Designing a minibinder for ribosomal RNA small subunit methyltransferase G

The target is ribosomal RNA small subunit methyltransferase G from a Gammaproteobacteria bacterium.

Target sequence: MSHSDKIELFKEETIKFNRKHNLISRKNTEKIIDEAIEEATALTKHLKQHKNILDIGTGSGLPGIPLAIFNENKNVYLSEKNNKKNYHLKKTIKLLEIENATTIGSANKNTKINKKVDCVVTKAFASTKKTIDIANSFLEKPFTLMLLKGKLKTINKEIAEANISKENYEIIKIENEKEKHILKIQNE

Starting binder: NLEPEPGETEDEFEDYLIDEYFAGYGDGDDDTDFEEAANDPNIPTDEQVTEIVLKITALIDKYFN

This is the structural model for those sequences.
């Protein structure tokens, strides 16, 4: 299967499963998936130096599954605490024959990841401060965080609340997307 | 002894099995603290979810293949 075929099958299975199990808001489900695929494309442009990526709170696999499809030479770890969402992830990985994705359930200090995670990604997971706190609880520094965020005003508020020094973050606009950004944080 | 009802599709049977196998677990909703969820015996481990996937797959194969 090509990358494009895997992406289309991923969308179909996620929409089907969502009708019964509420993985994603039922209103605009396809739009939400399409936006996450574009976000994964944008993230990929910034992952060249990263090999072991953790998607915390991946939900229905957004952005983690598209990332795994686009980045076959990297390891993608998928953390999701919700039982039905985790079921969907495992079914999806098997169906799409994705060889570089691993589910890990709920990420905490007892989590076993055989590789050193060097990049954390999130979409709609938690505040920036809470995300950093969770990642620090079980990952060894240094690692990069790449947080999918919306409006600049909200991002700047979260940066202030997390007390992140200006030399340790970058706000990257996602092209062709209104008010969508990657908050890149070097966590040393 | 979980069996499909007459006329039940594969997808409908899978949906039923998901509800049955996860009935003994908490849903792990969005309000649950991520760290608390990892230690909550009512939230299935990754290995337990894997076992459920295998059991449901075997039942689907038995009745629809």
């Amino acid at each position: 299967m090509s990358h494009s075929d895997k992406i289309e099958l991923f969308k179909e299975e996620t929409i089907k499963f969502n009708r019964k199990h509420n993985l994603i808001s039922r209103k605009n489900t396809e739009k939400i998936i399409d936006e996450a695929i574009e976000e994964a494309t944008a993230l990929t442009k910034h992952l060249k130096q990263h090999k072991n990526i953790l998607d915390i709170g991946t939900g229905s696999g957004l952005p983690g599954i598209p990332l795994a499809i686009f980045n076959e030479n990297k390891n993608v770890y998928l953390s999701e605490k919700n039982n039905k969402k985790n079921y969907h992830l495992k079914k999806t990985i098997k169906l799409l024959e994705i060889e570089n994705a691993t589910t890990i359930g709920s990420a905490n200090k007892n989590t076993k990841i055989n590789k050193k995670v060097d990049c954390v990604v999130t979409k709609a997971f938690a505040s920036t401060k809470k995300t950093i706190d969770i990642a620090n609880s079980f990952l060894e520094k240094p690692f990069t965080l790449m947080l999918l965020k919306g409006k600049l005003k909200t991002i700047n508020k979260e940066i202030a609340e997390a007390n992140i020094s200006k030399e340790n973050y970058e706000i990257i606009k996602i092209e062709n997307e209104k008010e969508k950004h990657i908050l890149k944080i070097q966590n040393e | 002894n979980l069996e499909p009802e007459p006329g039940e599709t594969e997808d409908e049977f899978e949906d039923y099995l998901i509800d049955e196998y996860f009935a003994g677990y908490g849903d792990g909703d969005d309000d649950t603290d991520f760290e608390e969820a990892a230690n909550d015996p009512n939230i299935p481990t990754d290995e337990q979810v894997t076992e459920i996937v295998l059991k449901i797959t075997a039942l689907i194969d038995k009745y629809f293949n």

All structures and binding outcomes here are computed predictions, with no experimental backing.

Problem: How does the binder substitution pair E14L/D27N change predicted binding?

Solution: It erodes predicted binding severely. Binder E14, in helix 1, hydrogen-bonds to target Y87 and forms a salt bridge with K91, while binder D27 has a backbone hydrogen bond with target N82. Leucine cannot supply those polar side-chain bonds, but the variant cannot be placed reliably, so blame is uncertain. The starting design remains the baseline, the best so far.

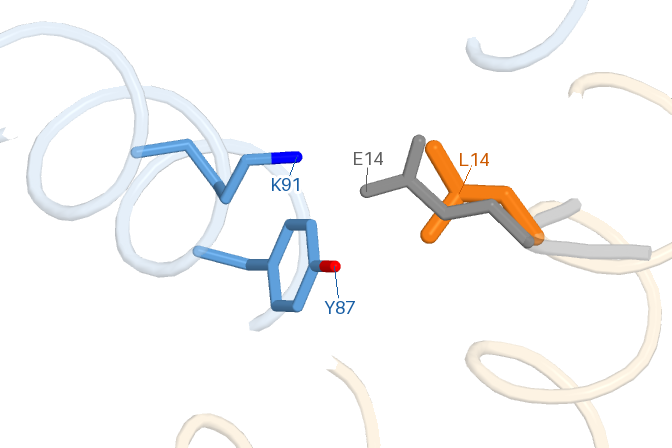
E14L laid onto the earlier pose, with the old side chain gray, the new one orange and target Y87 and K91 blue. Throughout, dashed lines are the polar contacts of just the one model drawn; the text counts only contacts that most of the models share.

Problem: What is the effect of A37L on recognition of the target?

Solution: Predicted recognition suffers. Binder A37, in helix 2, rests against target K81. Leucine may be too bulky there, although no dependable pose is available to confirm it. Alanine stays.

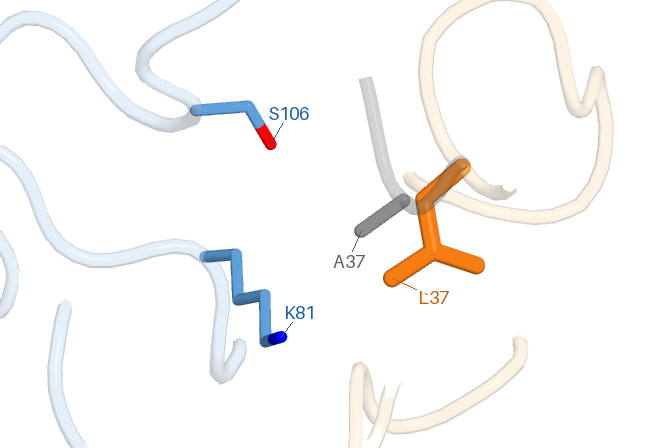
A37L beside target K81 and S106.

Problem: What consequence does V53F have for binding?

Solution: Modelled binding becomes stronger. Binder V53, in helix 3, contacts target Y87 and K90; phenylalanine also reaches K91 and K94. The ring probably covers more of the lysines' hydrocarbon stems. Elsewhere, binder D33 gains a salt bridge to target K130. This design becomes the baseline.

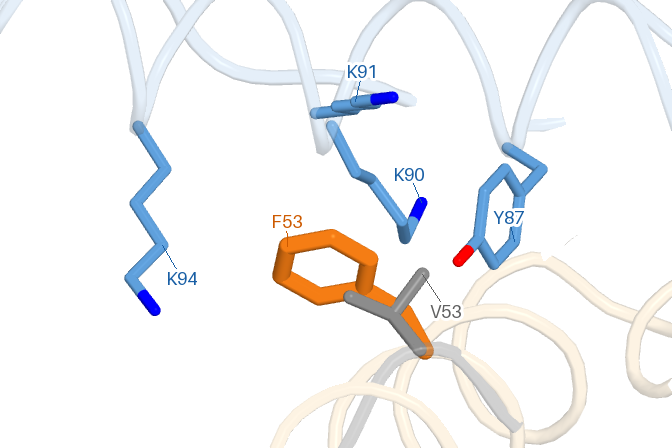
V53F with target Y87, K90, K91 and K94.

Problem: Would N42K/P44L bind more weakly than the baseline, or more strongly?

Solution: More strongly, the prediction suggests. Both binder loop positions gain backbone hydrogen bonds with target N83, and leucine preserves proline's packing there. Removing proline may let the backbone fit better, though neither substitution is tested alone. Binder E35 also pairs with target K109, while the D33 bridge disappears. Both substitutions carry forward.

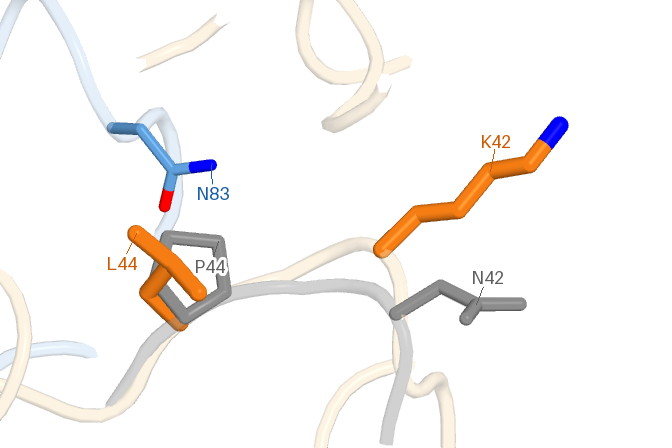
N42K/P44L around target N83.

Problem: Is binding diminished in the T32E design?

Solution: No, it is predicted to be about the same. This binder loop position trades a backbone hydrogen bond with target K81 for one with K130, and binder D29 loses its bond to K81. The loop seems to tolerate rearrangement. The baseline stands.

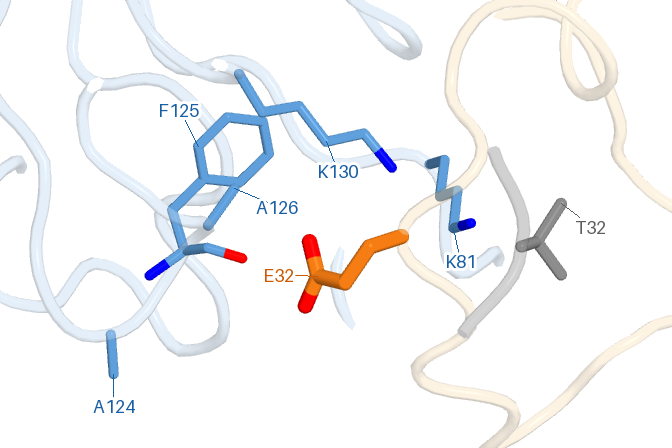
T32E near target K81, A124, F125, A126 and K130, with the old binder laid onto the new pose.

Problem: How does F34M/D46F change binding?

Solution: It sharply erodes computed binding. Binder D46, in helix 3, hydrogen-bonds to target N86 and T103 and pairs with K90; phenylalanine offers only packing. Binder F34, in helix 2, contacts target I56, A107, F125 and I134, whereas methionine meets N110. Losing the aspartate's polar bonds is a plausible cause, though not isolated. Neither substitution is kept.

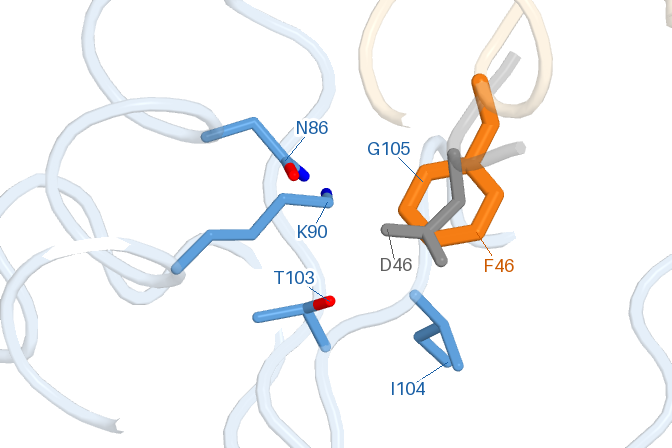
D46F among target N86, K90, T103, I104 and G105.

Problem: How does T32V/L44D affect recognition?

Solution: Recognition is expected to suffer. Binder V32 leans on target K81 without threonine's backbone bond, and binder D44 loses leucine's hold on target N83. New contacts, including a salt bridge from binder D30 to target K85, apparently fail to offset these and other losses. The baseline is unchanged.

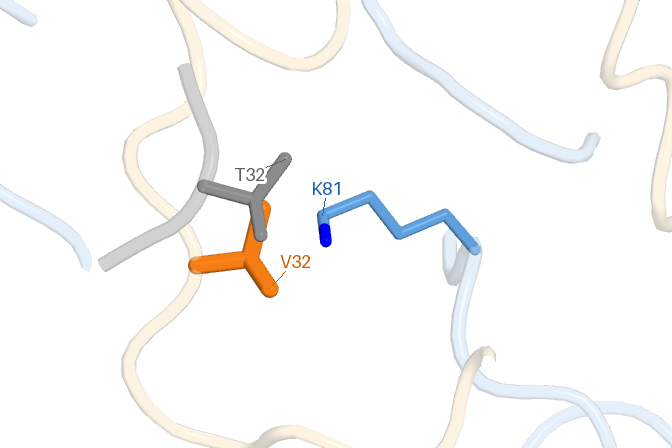
T32V beside target K81.

Problem: What consequence does F22Y/F34I have for binding?

Solution: Predicted binding becomes much weaker. Binder Y22 preserves helix 1 packing against target N83 and Y87, but binder I34 loses phenylalanine's nonpolar contacts. Binder D15 and I18 also lose contacts with target H21, and I18 with F17, suggesting a wider disturbance that either substitution could cause. Both are dropped.

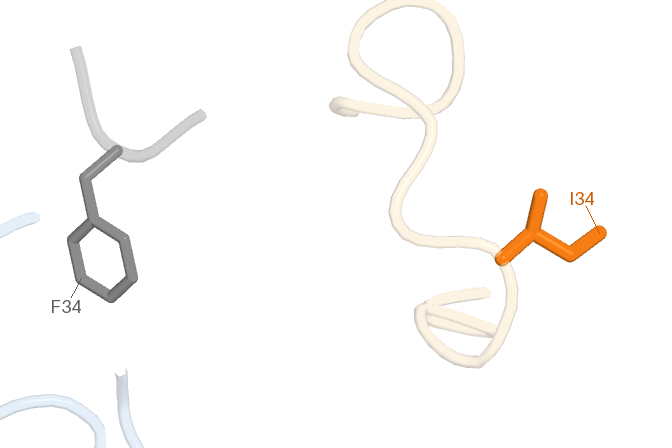
F34I, with the old binder laid onto the new pose and no target residue close enough to draw.

Problem: Would I18N/I56E bind more weakly than the baseline, or more strongly?

Solution: Far more weakly, by prediction. Binder I18 nestles among target F17, H21, K84 and Y87, and binder I56 meets Y87 from helix 3. Polar replacements probably spoil this hydrophobic packing, but the variant has no trustworthy pose to inspect. Both isoleucines stay.

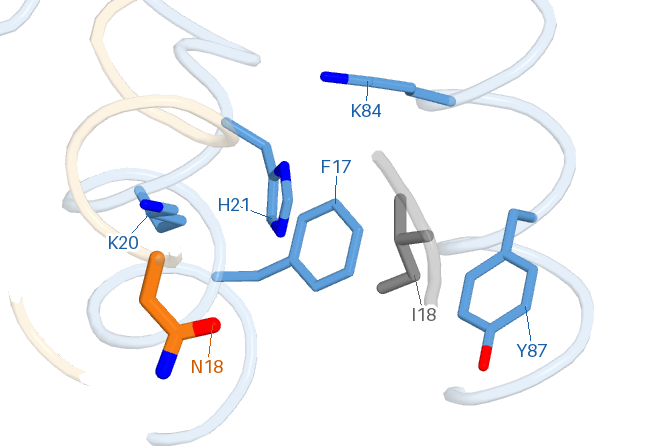
I18N laid onto the earlier pose, with target F17, K20, H21, K84 and Y87.

Problem: Is binding diminished in the E35A design?

Solution: No, modelled binding is essentially undiminished. Binder E35 lies against target K109 and forms a salt bridge with it; alanine merely grazes N108. That bridge therefore seems dispensable. The baseline stands.

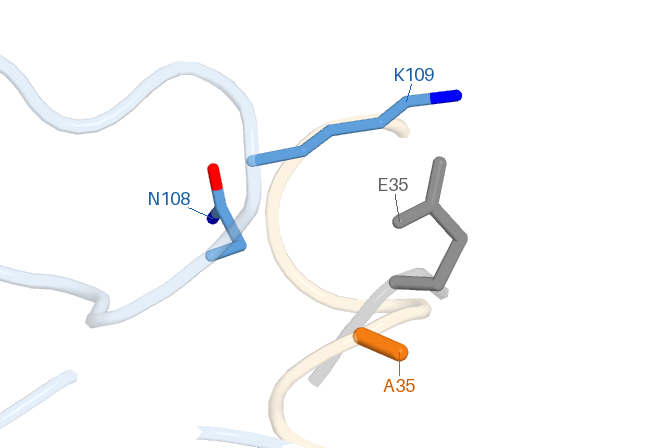
E35A near target N108 and K109.

Problem: How does D15G/L44S change binding?

Solution: It erodes predicted binding. Binder D15 contacts target K20 and hydrogen-bonds to H21, which glycine hardly reaches. Glycine may also loosen helix 1. Binder S44 hydrogen-bonds to target N83 but lacks leucine's packing and backbone bond. Either loss could matter, and neither substitution is kept.

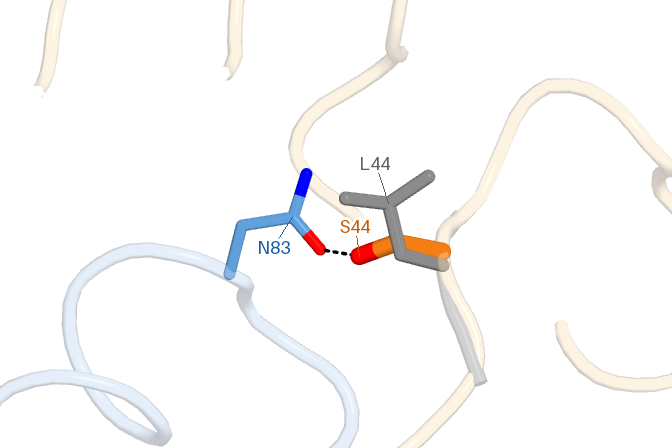
L44S beside target N83.

Problem: What is the effect of E8M/T32E on recognition?

Solution: Predicted recognition improves. Binder loop position 8 has no lasting target contact before or after, and binder E32 only brushes target K81, giving up threonine's backbone bond. Binder F34 loses target A107, and binder E35 loses target K109. The contacts do not explain the gain. Since T32E alone changes little, E8M or the combination may be responsible. This design becomes the baseline.

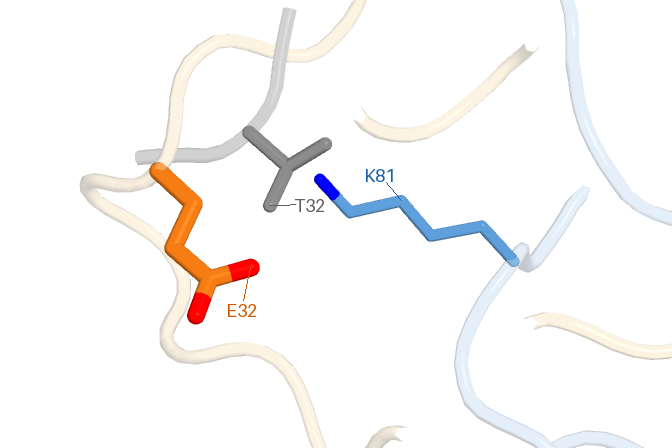
T32E beside target K81.

Problem: What consequence does F34M/E35A have for binding?

Solution: Practically none, in the prediction. Binder F34 now contacts just target I134. Methionine leaves it and skims K81, while binder A35, unlike the glutamate, settles against I134, perhaps compensating. Binder K42 loses its bond with target N83. The baseline stands.

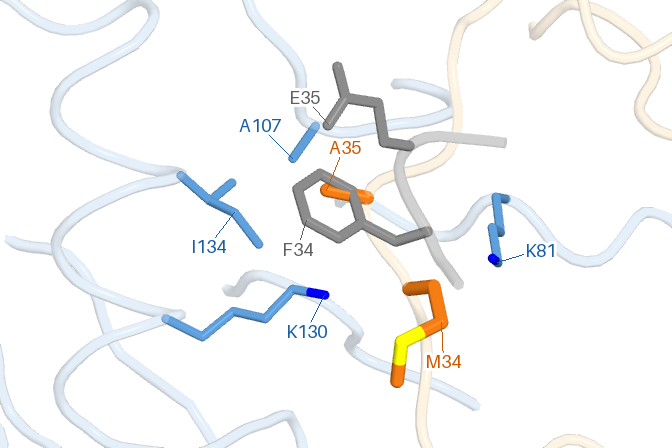
F34M/E35A with target K81, A107, K130 and I134.

Problem: Would E3P/F34M bind more weakly than the baseline, or more strongly?

Solution: Probably neither; the predictions are roughly equal. Binder loop position 3 has no persistent target contact either way, and binder M34 gives up the contact with target I134. That packing appears to matter little in this baseline, which is retained.

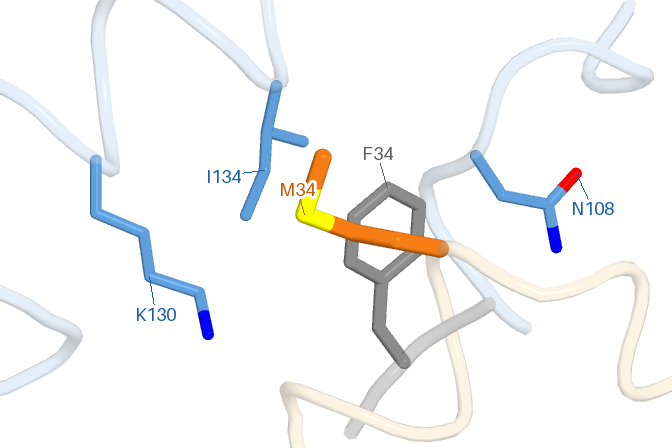
F34M near target N108, K130 and I134, with the old binder laid onto the new pose.

Problem: Is binding diminished in the Y25F/D46V design?

Solution: Yes, predicted binding is diminished. Binder position 25 scarcely reaches target N83 with either ring. Binder V46 still contacts target T103 and I104 but lacks aspartate's hydrogen bonds and K90 salt bridge; binder T50 and K42 lose hydrogen bonds too. This again points to D46, without isolating it. Both substitutions are dropped.

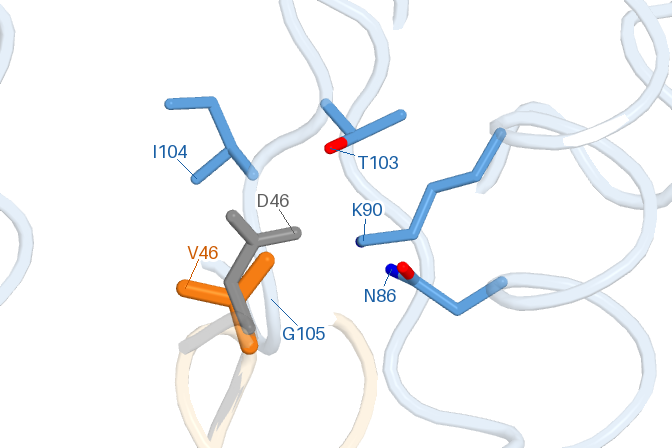
D46V among target N86, K90, T103, I104 and G105.

Problem: How does T57S change binding?

Solution: It leaves computed binding about as it is. Threonine and serine at this binder helix 3 position both just brush target K94, so the lost methyl group probably contributes little. The baseline stands.

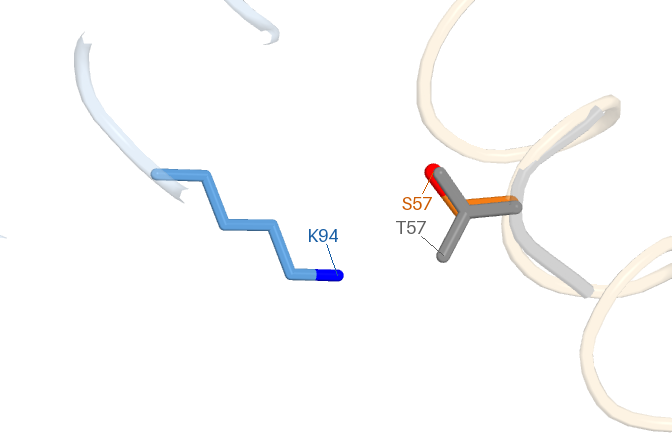
T57S beside target K94.

Problem: How does D19Q/A38G affect recognition?

Solution: Predicted recognition looks essentially the same. Binder Q19 loses aspartate's salt bridge to target K84, and binder G38 loses alanine's contact with target N108. Backbone bonds with target N82 and N83 also lapse at binder D27 and K42, suggesting that the remaining interface can compensate. Neither substitution is kept.

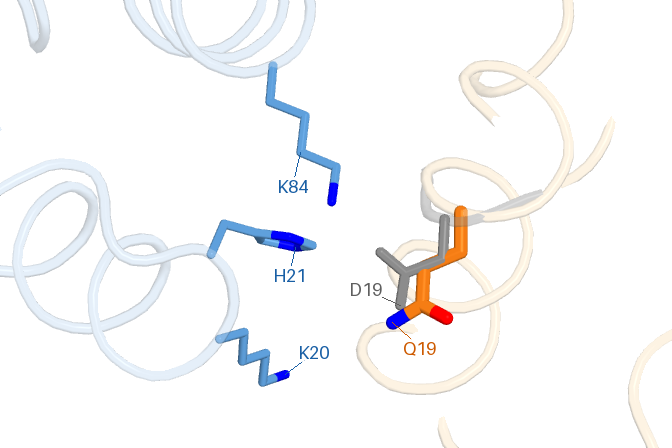
D19Q near target K20, H21 and K84.

The best design carries E8M/T32E/N42K/P44L/V53F. It is predicted to bind far better than the start, with a confidently modelled interface.

Final sequence: NLEPEPGMTEDEFEDYLIDEYFAGYGDGDDDEDFEEAANDPKILTDEQVTEIFLKITALIDKYFN

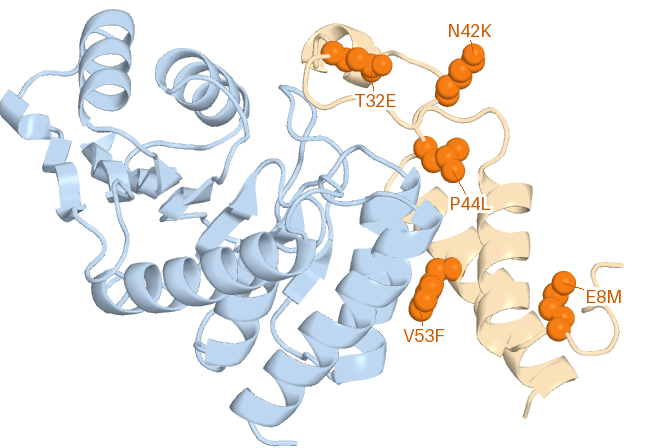
The final complex, with the target pale blue, the binder pale orange and side chains that differ from the start as orange spheres.

The predictions favor a binder that surrounds target Y87 with hydrophobic side chains: I18 and F22 from helix 1, and V49, F53 and I56 from helix 3. The clearest single gain is the aromatic ring at binder position 53, which also lies along target K90, K91 and K94.

They also favor keeping the binder acids E14, facing target Y87 and K91, D15, facing target H21, and D46, facing target N86, K90 and T103. Binder L44, introduced with K42, suits target N83 through packing and backbone bonding. These preferences rest on paired substitutions, as does the unexplained gain from E8M/T32E.

The predictions discourage leucine at binder position 37 and, less certainly, nonpolar residues at 14 or 46, polar ones at 18, 44 or 56, glycine at 15, and the F22Y/F34I pair. Salt bridges from binder D19 and E35 appear optional.